A minibinder against an ABM domain-containing protein from Anaerolineae

The target sequence: MILVRMVFQVKWGKVHEVVNEFKQIEEMMRRVTGSNLRVRILTDLSGPFNTVVQEIEVESLAEWERQRATLFSDPEFQQRQAVSEQPFEAGSIEFYTIEAELGKQ

The starting binder, 68 residues long: MLELLREAAEALSPEEFEEFLEAVREFMRRKGIQQSLENNAYFYVQNFMGSGDVKEAVKRALKFLRSN

Backbone model:
Amino acid sequence: MILVRMVFQVKWGKVHEVVNEFKQIEEMMRRVTGSNLRVRILTDLSGPFNTVVQEIEVESLAEWERQRATLFSDPEFQQRQAVSEQPFEAGSIEFYTIEAELGKQ
Amino acid sequence: MLELLREAAEALSPEEFEEFLEAVREFMRRKGIQQSLENNAYFYVQNFMGSGDVKEAVKRALKFLRSN
Repeated sequence: MILVRMVFQVKWGKVHEVVNEFKQIEEMMRRVTGSNLRVRILTDLSGPFNTVVQEIEVESLAEWERQRATLFSDPEFQQRQAVSEQPFEAGSIEFYTIEAELGKQ
Repeated sequence: MLELLREAAEALSPEEFEEFLEAVREFMRRKGIQQSLENNAYFYVQNFMGSGDVKEAVKRALKFLRSN
């Protein structure tokens, strides 16, 4: 299992919109790929303002890339992403190996 | 490494791909980002894949990176 972690520095006043957009994209992802990945969308409780974090647990890097390639080819996704304005100023992606998951309920 | 970056490198000339990587590097420097160049390049290609075309995604990413 790996964790994919994306951090977005969102433009002032756009956090709510970005959180909602990410929820809708993940709903589309589940529909298009048939997958049921664990996804968390986080905002800053402390630290840099206007931060949105998306964390996704997936079996492997290859599986992550396969699912994203399927999504990118979907006409509904392409129409949704036709909007030219990007709601963030910067972002990053990191990939981690999940070695353990303790205390999960 | 990351397949989407390999696709970008194959779809572009070596000069175009290096131009993209340099734009990412310069953006990271301006923003004080110290993370992986490859991961950041991947992030921006992925984020602009709305057309489904990796070459178009790089063009849009370049516009964003140079305007911000």

The site spanned the target's strands, including Phe8 and Glu89 to Phe95, a loop carrying Gln86 and Phe88, and a helical flank with Trp64, Glu65, Arg68 and Phe72. The binder met it mainly through its third helix. All structures and changes in binding described here were computed, not measured. Every change was made in the binder, on the running best, which began as the starting design.

Step 1. Tyr44 to Phe came with Asn47 to Asp. Tyr44 had hydrogen-bonded to the target's Gly91 backbone, while Asn47 bonded to its Gln86 and lay against Phe88. The pair was predicted to impair binding severely and was dropped. No reliable bound arrangement emerged. Removing the hydroxyl or placing a charge beside an aromatic ring could each have been responsible.

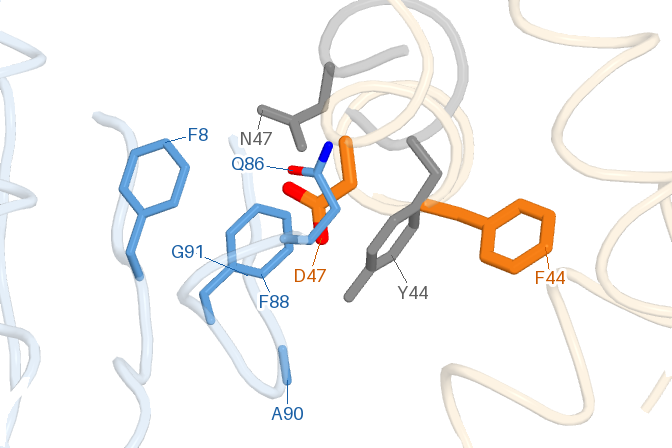
Tyr44 to Phe and Asn47 to Asp, overlaid on the earlier pose near Gln86, Phe88 and Gly91, with old side chains gray, new ones orange and target residues blue. Each close-up shows one of several predicted models, with close polar atoms joined by dashes; the text goes by what most predictions agree on, which may be fewer bonds.

Step 2. Asn47 to Thr was paired with Phe64 to Leu, replacing a ring that rested on the target's Gln86, Phe88 and Glu89. This was predicted to improve binding and became the running best. Thr47 gave up the Gln86 bond but stayed against Phe88, Leu64 only grazed the target, and the binder's Gln46 gained a bond to Arg68. Threonine's methyl group may have suited the aromatic neighbor, though neither change was tested alone.

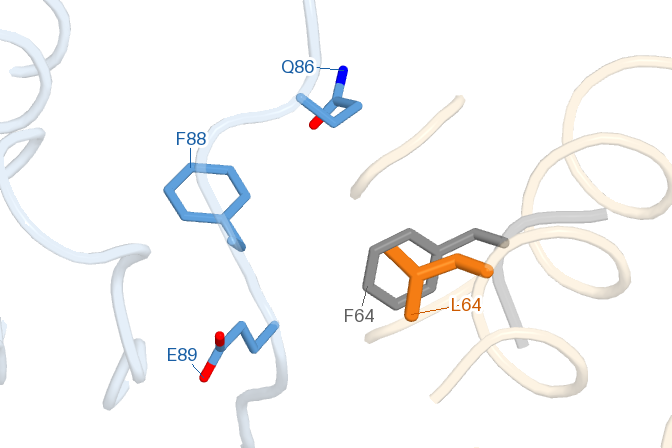
Phe64 to Leu beside the target's Gln86, Phe88 and Glu89.

Step 3. Glu3 to Arg accompanied Phe43 to Met. Glu3 had made a backbone hydrogen bond to the target's Glu65, and Phe43 had covered its Phe8 and Gly91 to Ile93. Binding was predicted to weaken, so neither was kept. Arg3 added a bond to the Glu65 backbone and Met43 reached Met6, but the binder's Gln46 let go of Arg68. A flexible chain may have filled the patch less well than a ring.

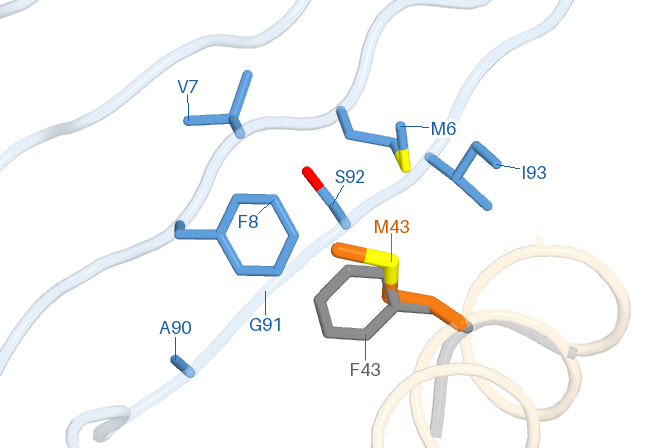
Phe43 to Met among the target's Met6, Phe8 and Gly91 to Ile93.

Step 4. Gln35 to Thr replaced a hydrogen-bond partner of the target's Glu94, and Leu64 to Phe reversed the earlier change at that lightly touching position. Together they were predicted to strengthen binding, and both were carried forward. Thr35 leaned on Glu94, while Phe64 again covered the target's Gln86, Phe88 and Glu89. The broader ring plausibly helped, but its share could not be separated from the threonine's.

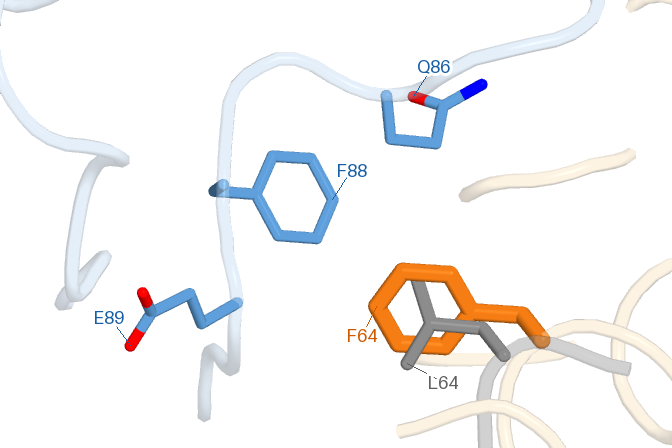
Leu64 to Phe beside the target's Gln86, Phe88 and Glu89.

Step 5. Leu4 to Arg was combined with Thr35 to Asn. Leu4 had bonded through its backbone to the target's Glu65, and Thr35 had rested on Glu94. The combination was predicted to be very harmful and was discarded. Arg4 kept the bond and reached the target's Phe72, whereas Asn35 scarcely met Ser92 and Glu94. Looser packing at 35 or the loss of the hydrophobic leucine may have been the cost.

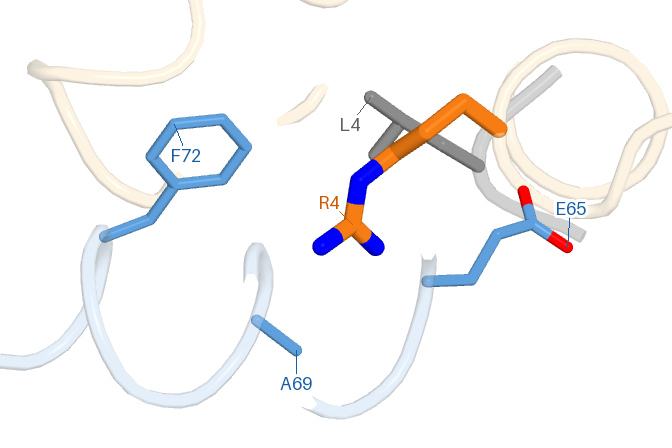
Leu4 to Arg near the target's Glu65, Ala69 and Phe72.

Step 6. Phe27 to Trp and Met49 to Ile altered the residues lying on the target's Ala90 and Phe72, respectively. They were predicted to weaken binding sharply and were set aside. Both contacts survived, and Trp27 also reached Gly91, so the contacts did not explain the result.

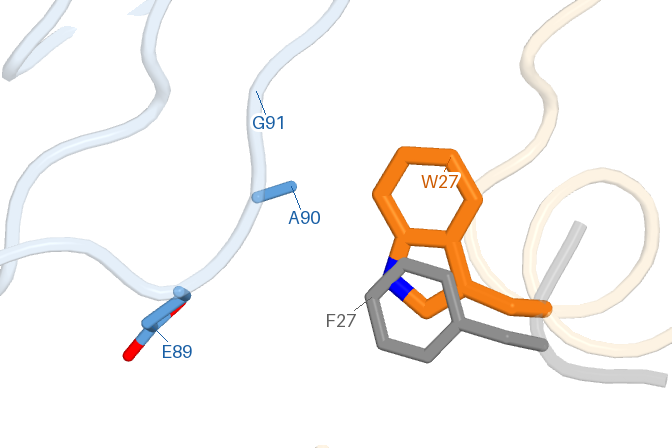
Phe27 to Trp beside the target's Glu89, Ala90 and Gly91.

Step 7. Gln46 to Met changed a side chain that sat against the target's Phe72. On its own it was predicted to improve binding, giving a new running best. Met46 retained Phe72 and added Ile93. Between these hydrophobic target residues, a nonpolar chain of similar length probably fitted better than an amide.

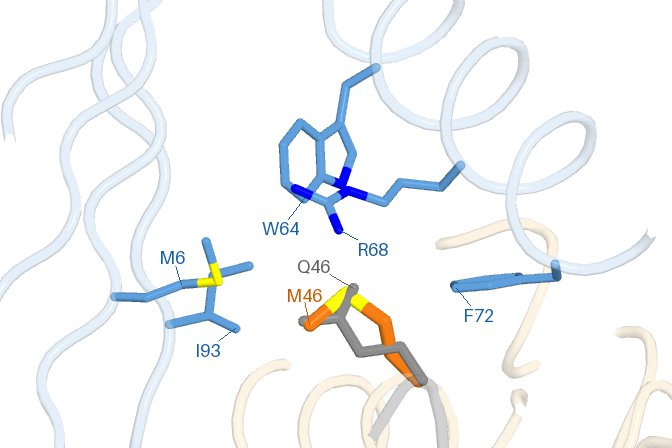
Gln46 to Met among the target's Trp64, Arg68, Phe72 and Ile93.

Step 8. Tyr42 to Arg came with Arg60 to Gly. Tyr42 had hydrogen-bonded to the target's Trp64 and lain on Ile93 and Phe95, while Arg60 had no consistent partner there. The pair, predicted to impair binding greatly, was not kept. The model could not place the binder with confidence. A charge may have been ill suited to that hydrophobic patch, and glycine may have loosened the binder's fourth helix.

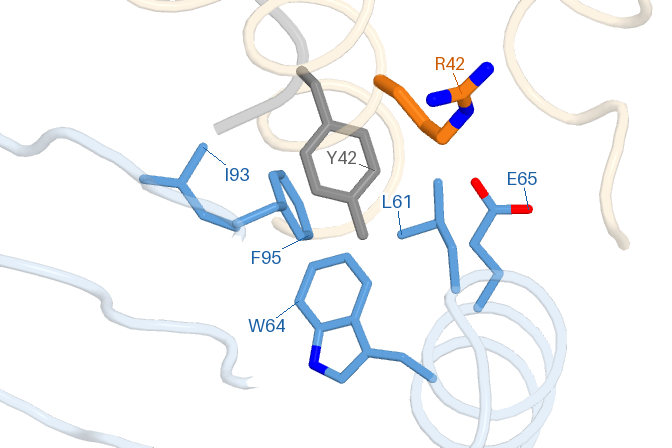
Tyr42 to Arg near the target's Trp64, Ile93 and Phe95.

Step 9. Leu4 to Ser and Phe27 to Met revisited the contacts with the target's Glu65 and Ala90. Binding was predicted to weaken greatly, and the running best stood. Both new residues only brushed the target. The binder's Lys31 gained a salt bridge to Glu89, but its Asn39 lost a bond to the Ile93 backbone, suggesting a less snug fit overall.

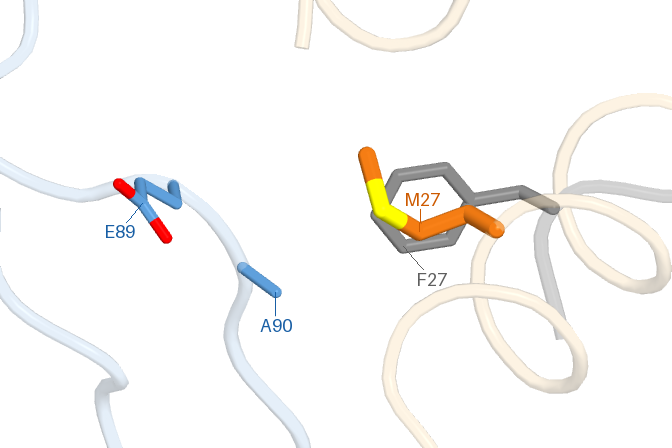
Phe27 to Met beside the target's Glu89 and Ala90.

Step 10. Asn68 to Gln lengthened the binder's last residue, which had skimmed the target's Glu89. The change was predicted to be harmless, though no real gain, and was not adopted. Gln68 remained at the fringe of the target's Phe88 and Glu89, where an extra methylene probably mattered little.

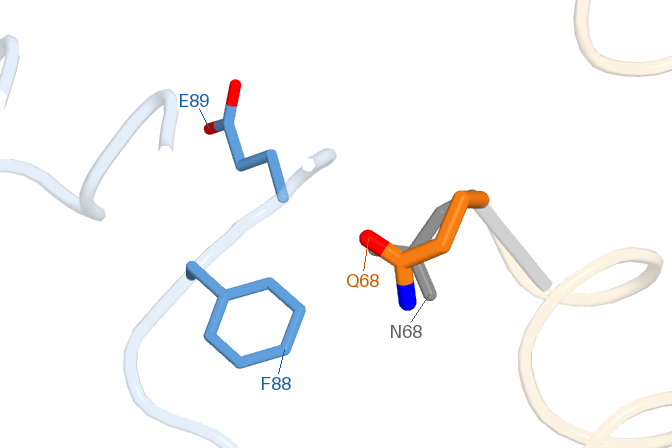
Asn68 to Gln near the target's Phe88 and Glu89.

Step 11. Phe43 to Thr replaced the ring spanning the target's Phe8 and Gly91 to Ile93. This change alone was predicted to be severely harmful and was dropped. No dependable pose remained. Threonine was presumably too small and polar to cover the strands, consistent with the milder setback when methionine stood here in step 3.

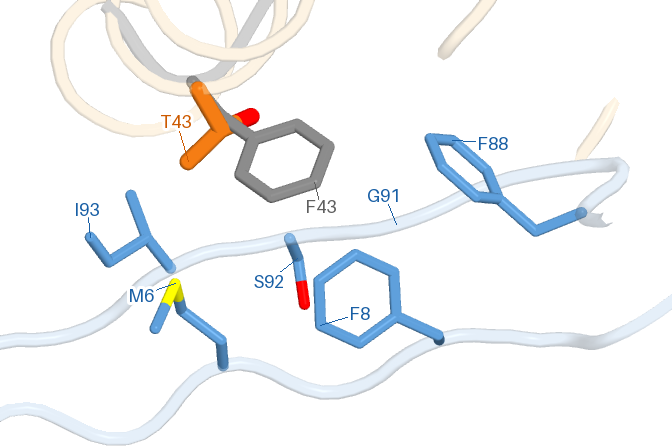
Phe43 to Thr, overlaid on the earlier pose near the target's Phe8 and Gly91 to Ile93.

Step 12. Met49 to Glu put a charge in the binder loop that touched the target's Phe72. It was predicted to impair binding and was left behind. Glu49 still met Phe72 and even formed a salt bridge with the target's Arg68. That pairing probably did not repay the cost of stripping water from a carboxylate beside an aromatic ring.

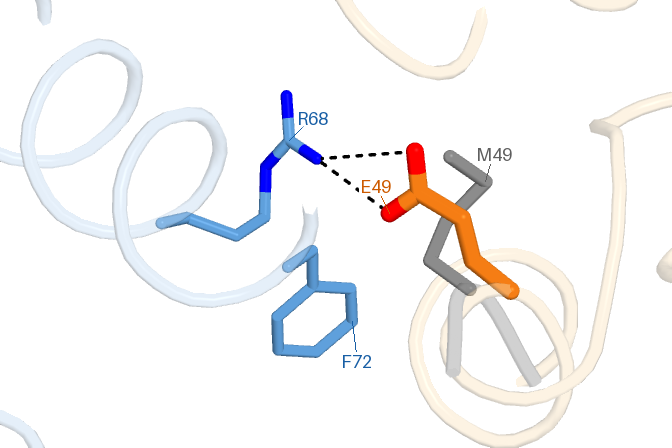
Met49 to Glu beside the target's Arg68 and Phe72.

Step 13. Leu4 to Ala shortened the residue whose backbone bonded to the target's Glu65. The change was predicted to weaken binding markedly and was discarded. The bond disappeared, and the binder's Leu2 also slipped off Glu65. Leucine's side chain may have held the binder's N-terminus in position, which would also fit the arginine and serine variants.

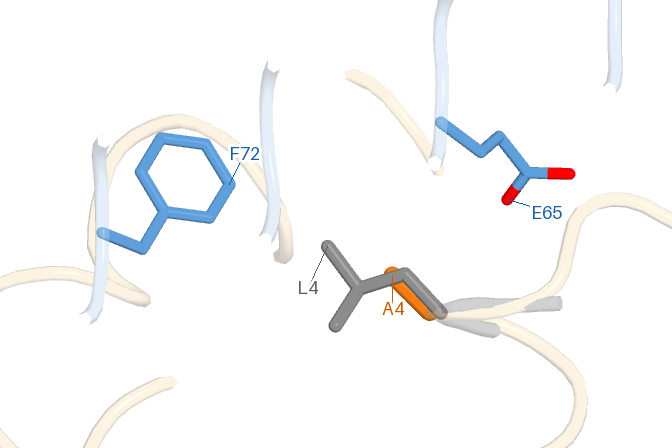
Leu4 to Ala near the target's Glu65 and Phe72.

Step 14. Phe27 to His exchanged the ring resting on the target's Ala90. Predicted to be helpful, it entered the running best. His27 kept that contact and hydrogen-bonded to the Glu89 backbone. Nearby, the binder's Lys31 gained a salt bridge to Glu89 and a backbone bond with Gln9, although Met46 left Ile93 and Thr47 left Phe88. A compact polar ring seemed to suit this stretch of target backbone.

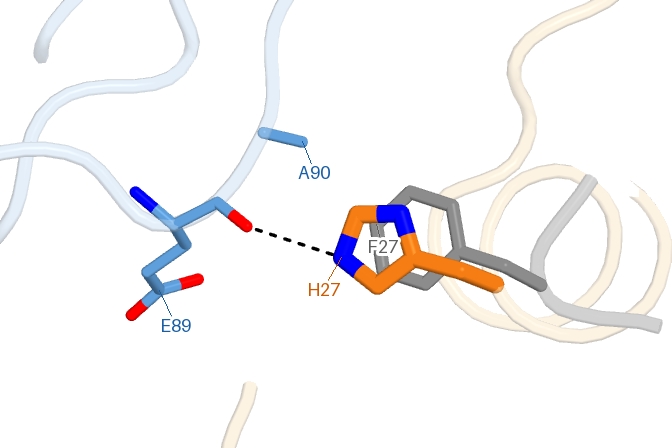
Phe27 to His beside the target's Glu89 and Ala90.

Step 15. Tyr42 to Trp was joined by Asn68 to Met. Tyr42 had engaged the target's Trp64, Ile93 and Phe95, and Asn68 now rested on Glu89. The pair was predicted to impair binding badly and was not retained. The binder docked differently, with Trp42 on the target's Phe8 and Gly91 and Met68 faintly touching Phe72 and Ser73. The larger ring may not have fitted tyrosine's niche.

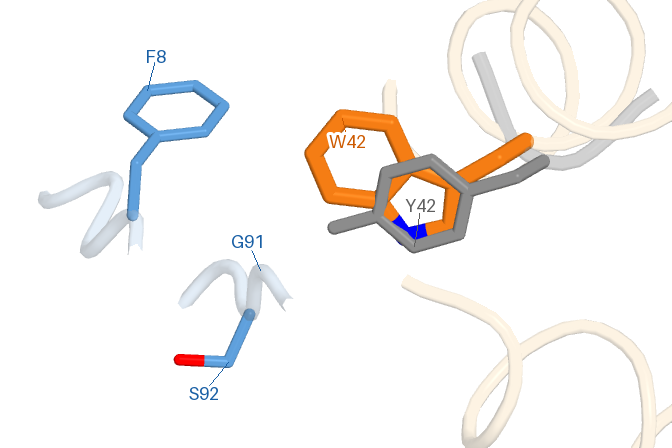
Tyr42 to Trp near the target's Phe8, Gly91 and Ser92, with the old binder overlaid on the new pose.

Step 16. Asn40 to Gln and Asn68 to Gln each lengthened an amide. Asn40 had bonded to the target's Gly91 backbone and touched Ser92, while Asn68 lay on Glu89. Binding was predicted to weaken, and neither change stayed. Gln40 preserved its contacts and Gln68 made only glancing ones, but the binder's His27 lost Glu89 and Ala90, and Lys31 lost Gln9. Since Gln68 had been neutral on an earlier design, Gln40 was the likelier source of the disturbance.

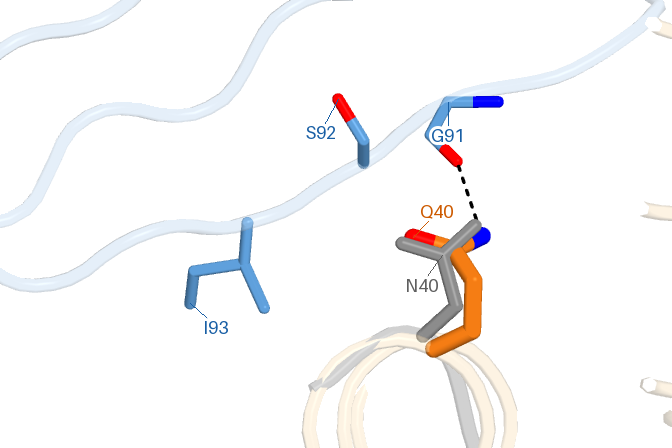
Asn40 to Gln beside the target's Gly91, Ser92 and Ile93.

Step 17. Lys31 to His came with Phe48 to Val. Lys31 had engaged the target's Gln9, Glu89 and Ala90, and Phe48 had lain on Gln86. The pair was predicted to be strongly harmful and was dropped. His31 still touched Glu89 and Ala90 but made neither the salt bridge nor the Gln9 bond, while Val48 stayed on Gln86. The lost polar links, the smaller side chain at 48, or both could have accounted for it.

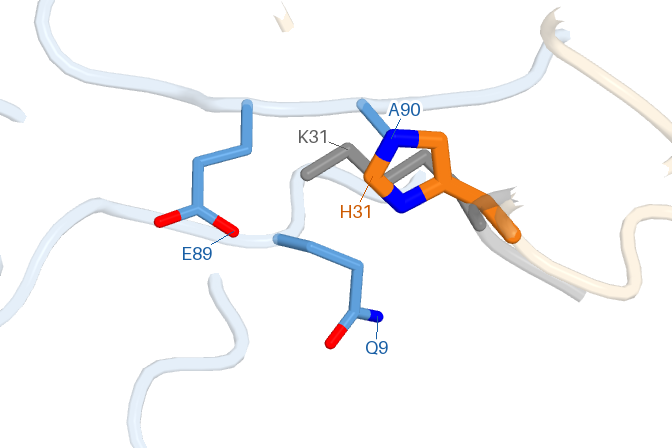
Lys31 to His near the target's Gln9, Glu89 and Ala90.

The best design overall came from step 14 and carried His27, Thr35, Met46 and Thr47. It was predicted to bind much more strongly than the start, with a confidently modelled interface.

Its sequence: MLELLREAAEALSPEEFEEFLEAVREHMRRKGIQTSLENNAYFYVMTFMGSGDVKEAVKRALKFLRSN

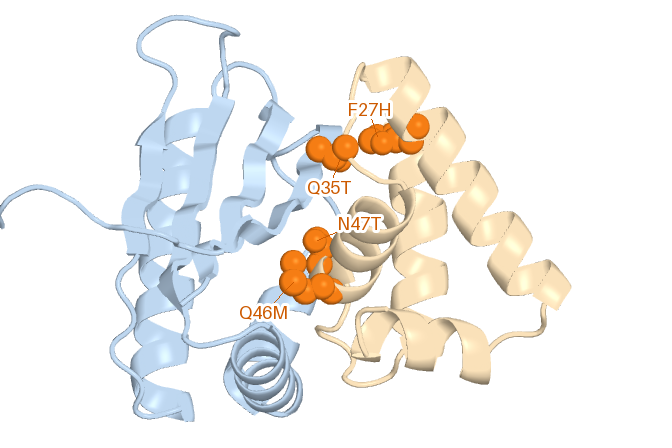
The final complex, with the target pale blue, the binder pale orange and the side chains that differ from the start as orange spheres.

Against this target, the predictions favored an aromatic center: the binder's Phe43 over the target's Phe8 and Gly91 to Ile93, and Tyr42 against Trp64, Ile93 and Phe95. Around it, the binder's Asn39, Asn40, Tyr44 and His27 hydrogen-bonded to the target's backbone from Glu89 to Ile93, and Lys31 paired with Glu89. The target's Phe72 favored flexible nonpolar partners, methionine at binder positions 46 and 49, and leucine at 4 appeared to keep the N-terminus on Glu65. Thr35, Thr47 and Phe64 were supported only in paired changes, as was keeping Tyr42, Tyr44, Asn40 and Lys31.

The predictions most directly disfavored shrinking binder residues 4 or 43 and placing a negative charge at 49. With less certainty, they argued against extra bulk at 27, 40 or 42 and charge at 42 or 47. A new salt bridge was no assurance of better predicted binding when it came at the expense of hydrophobic packing.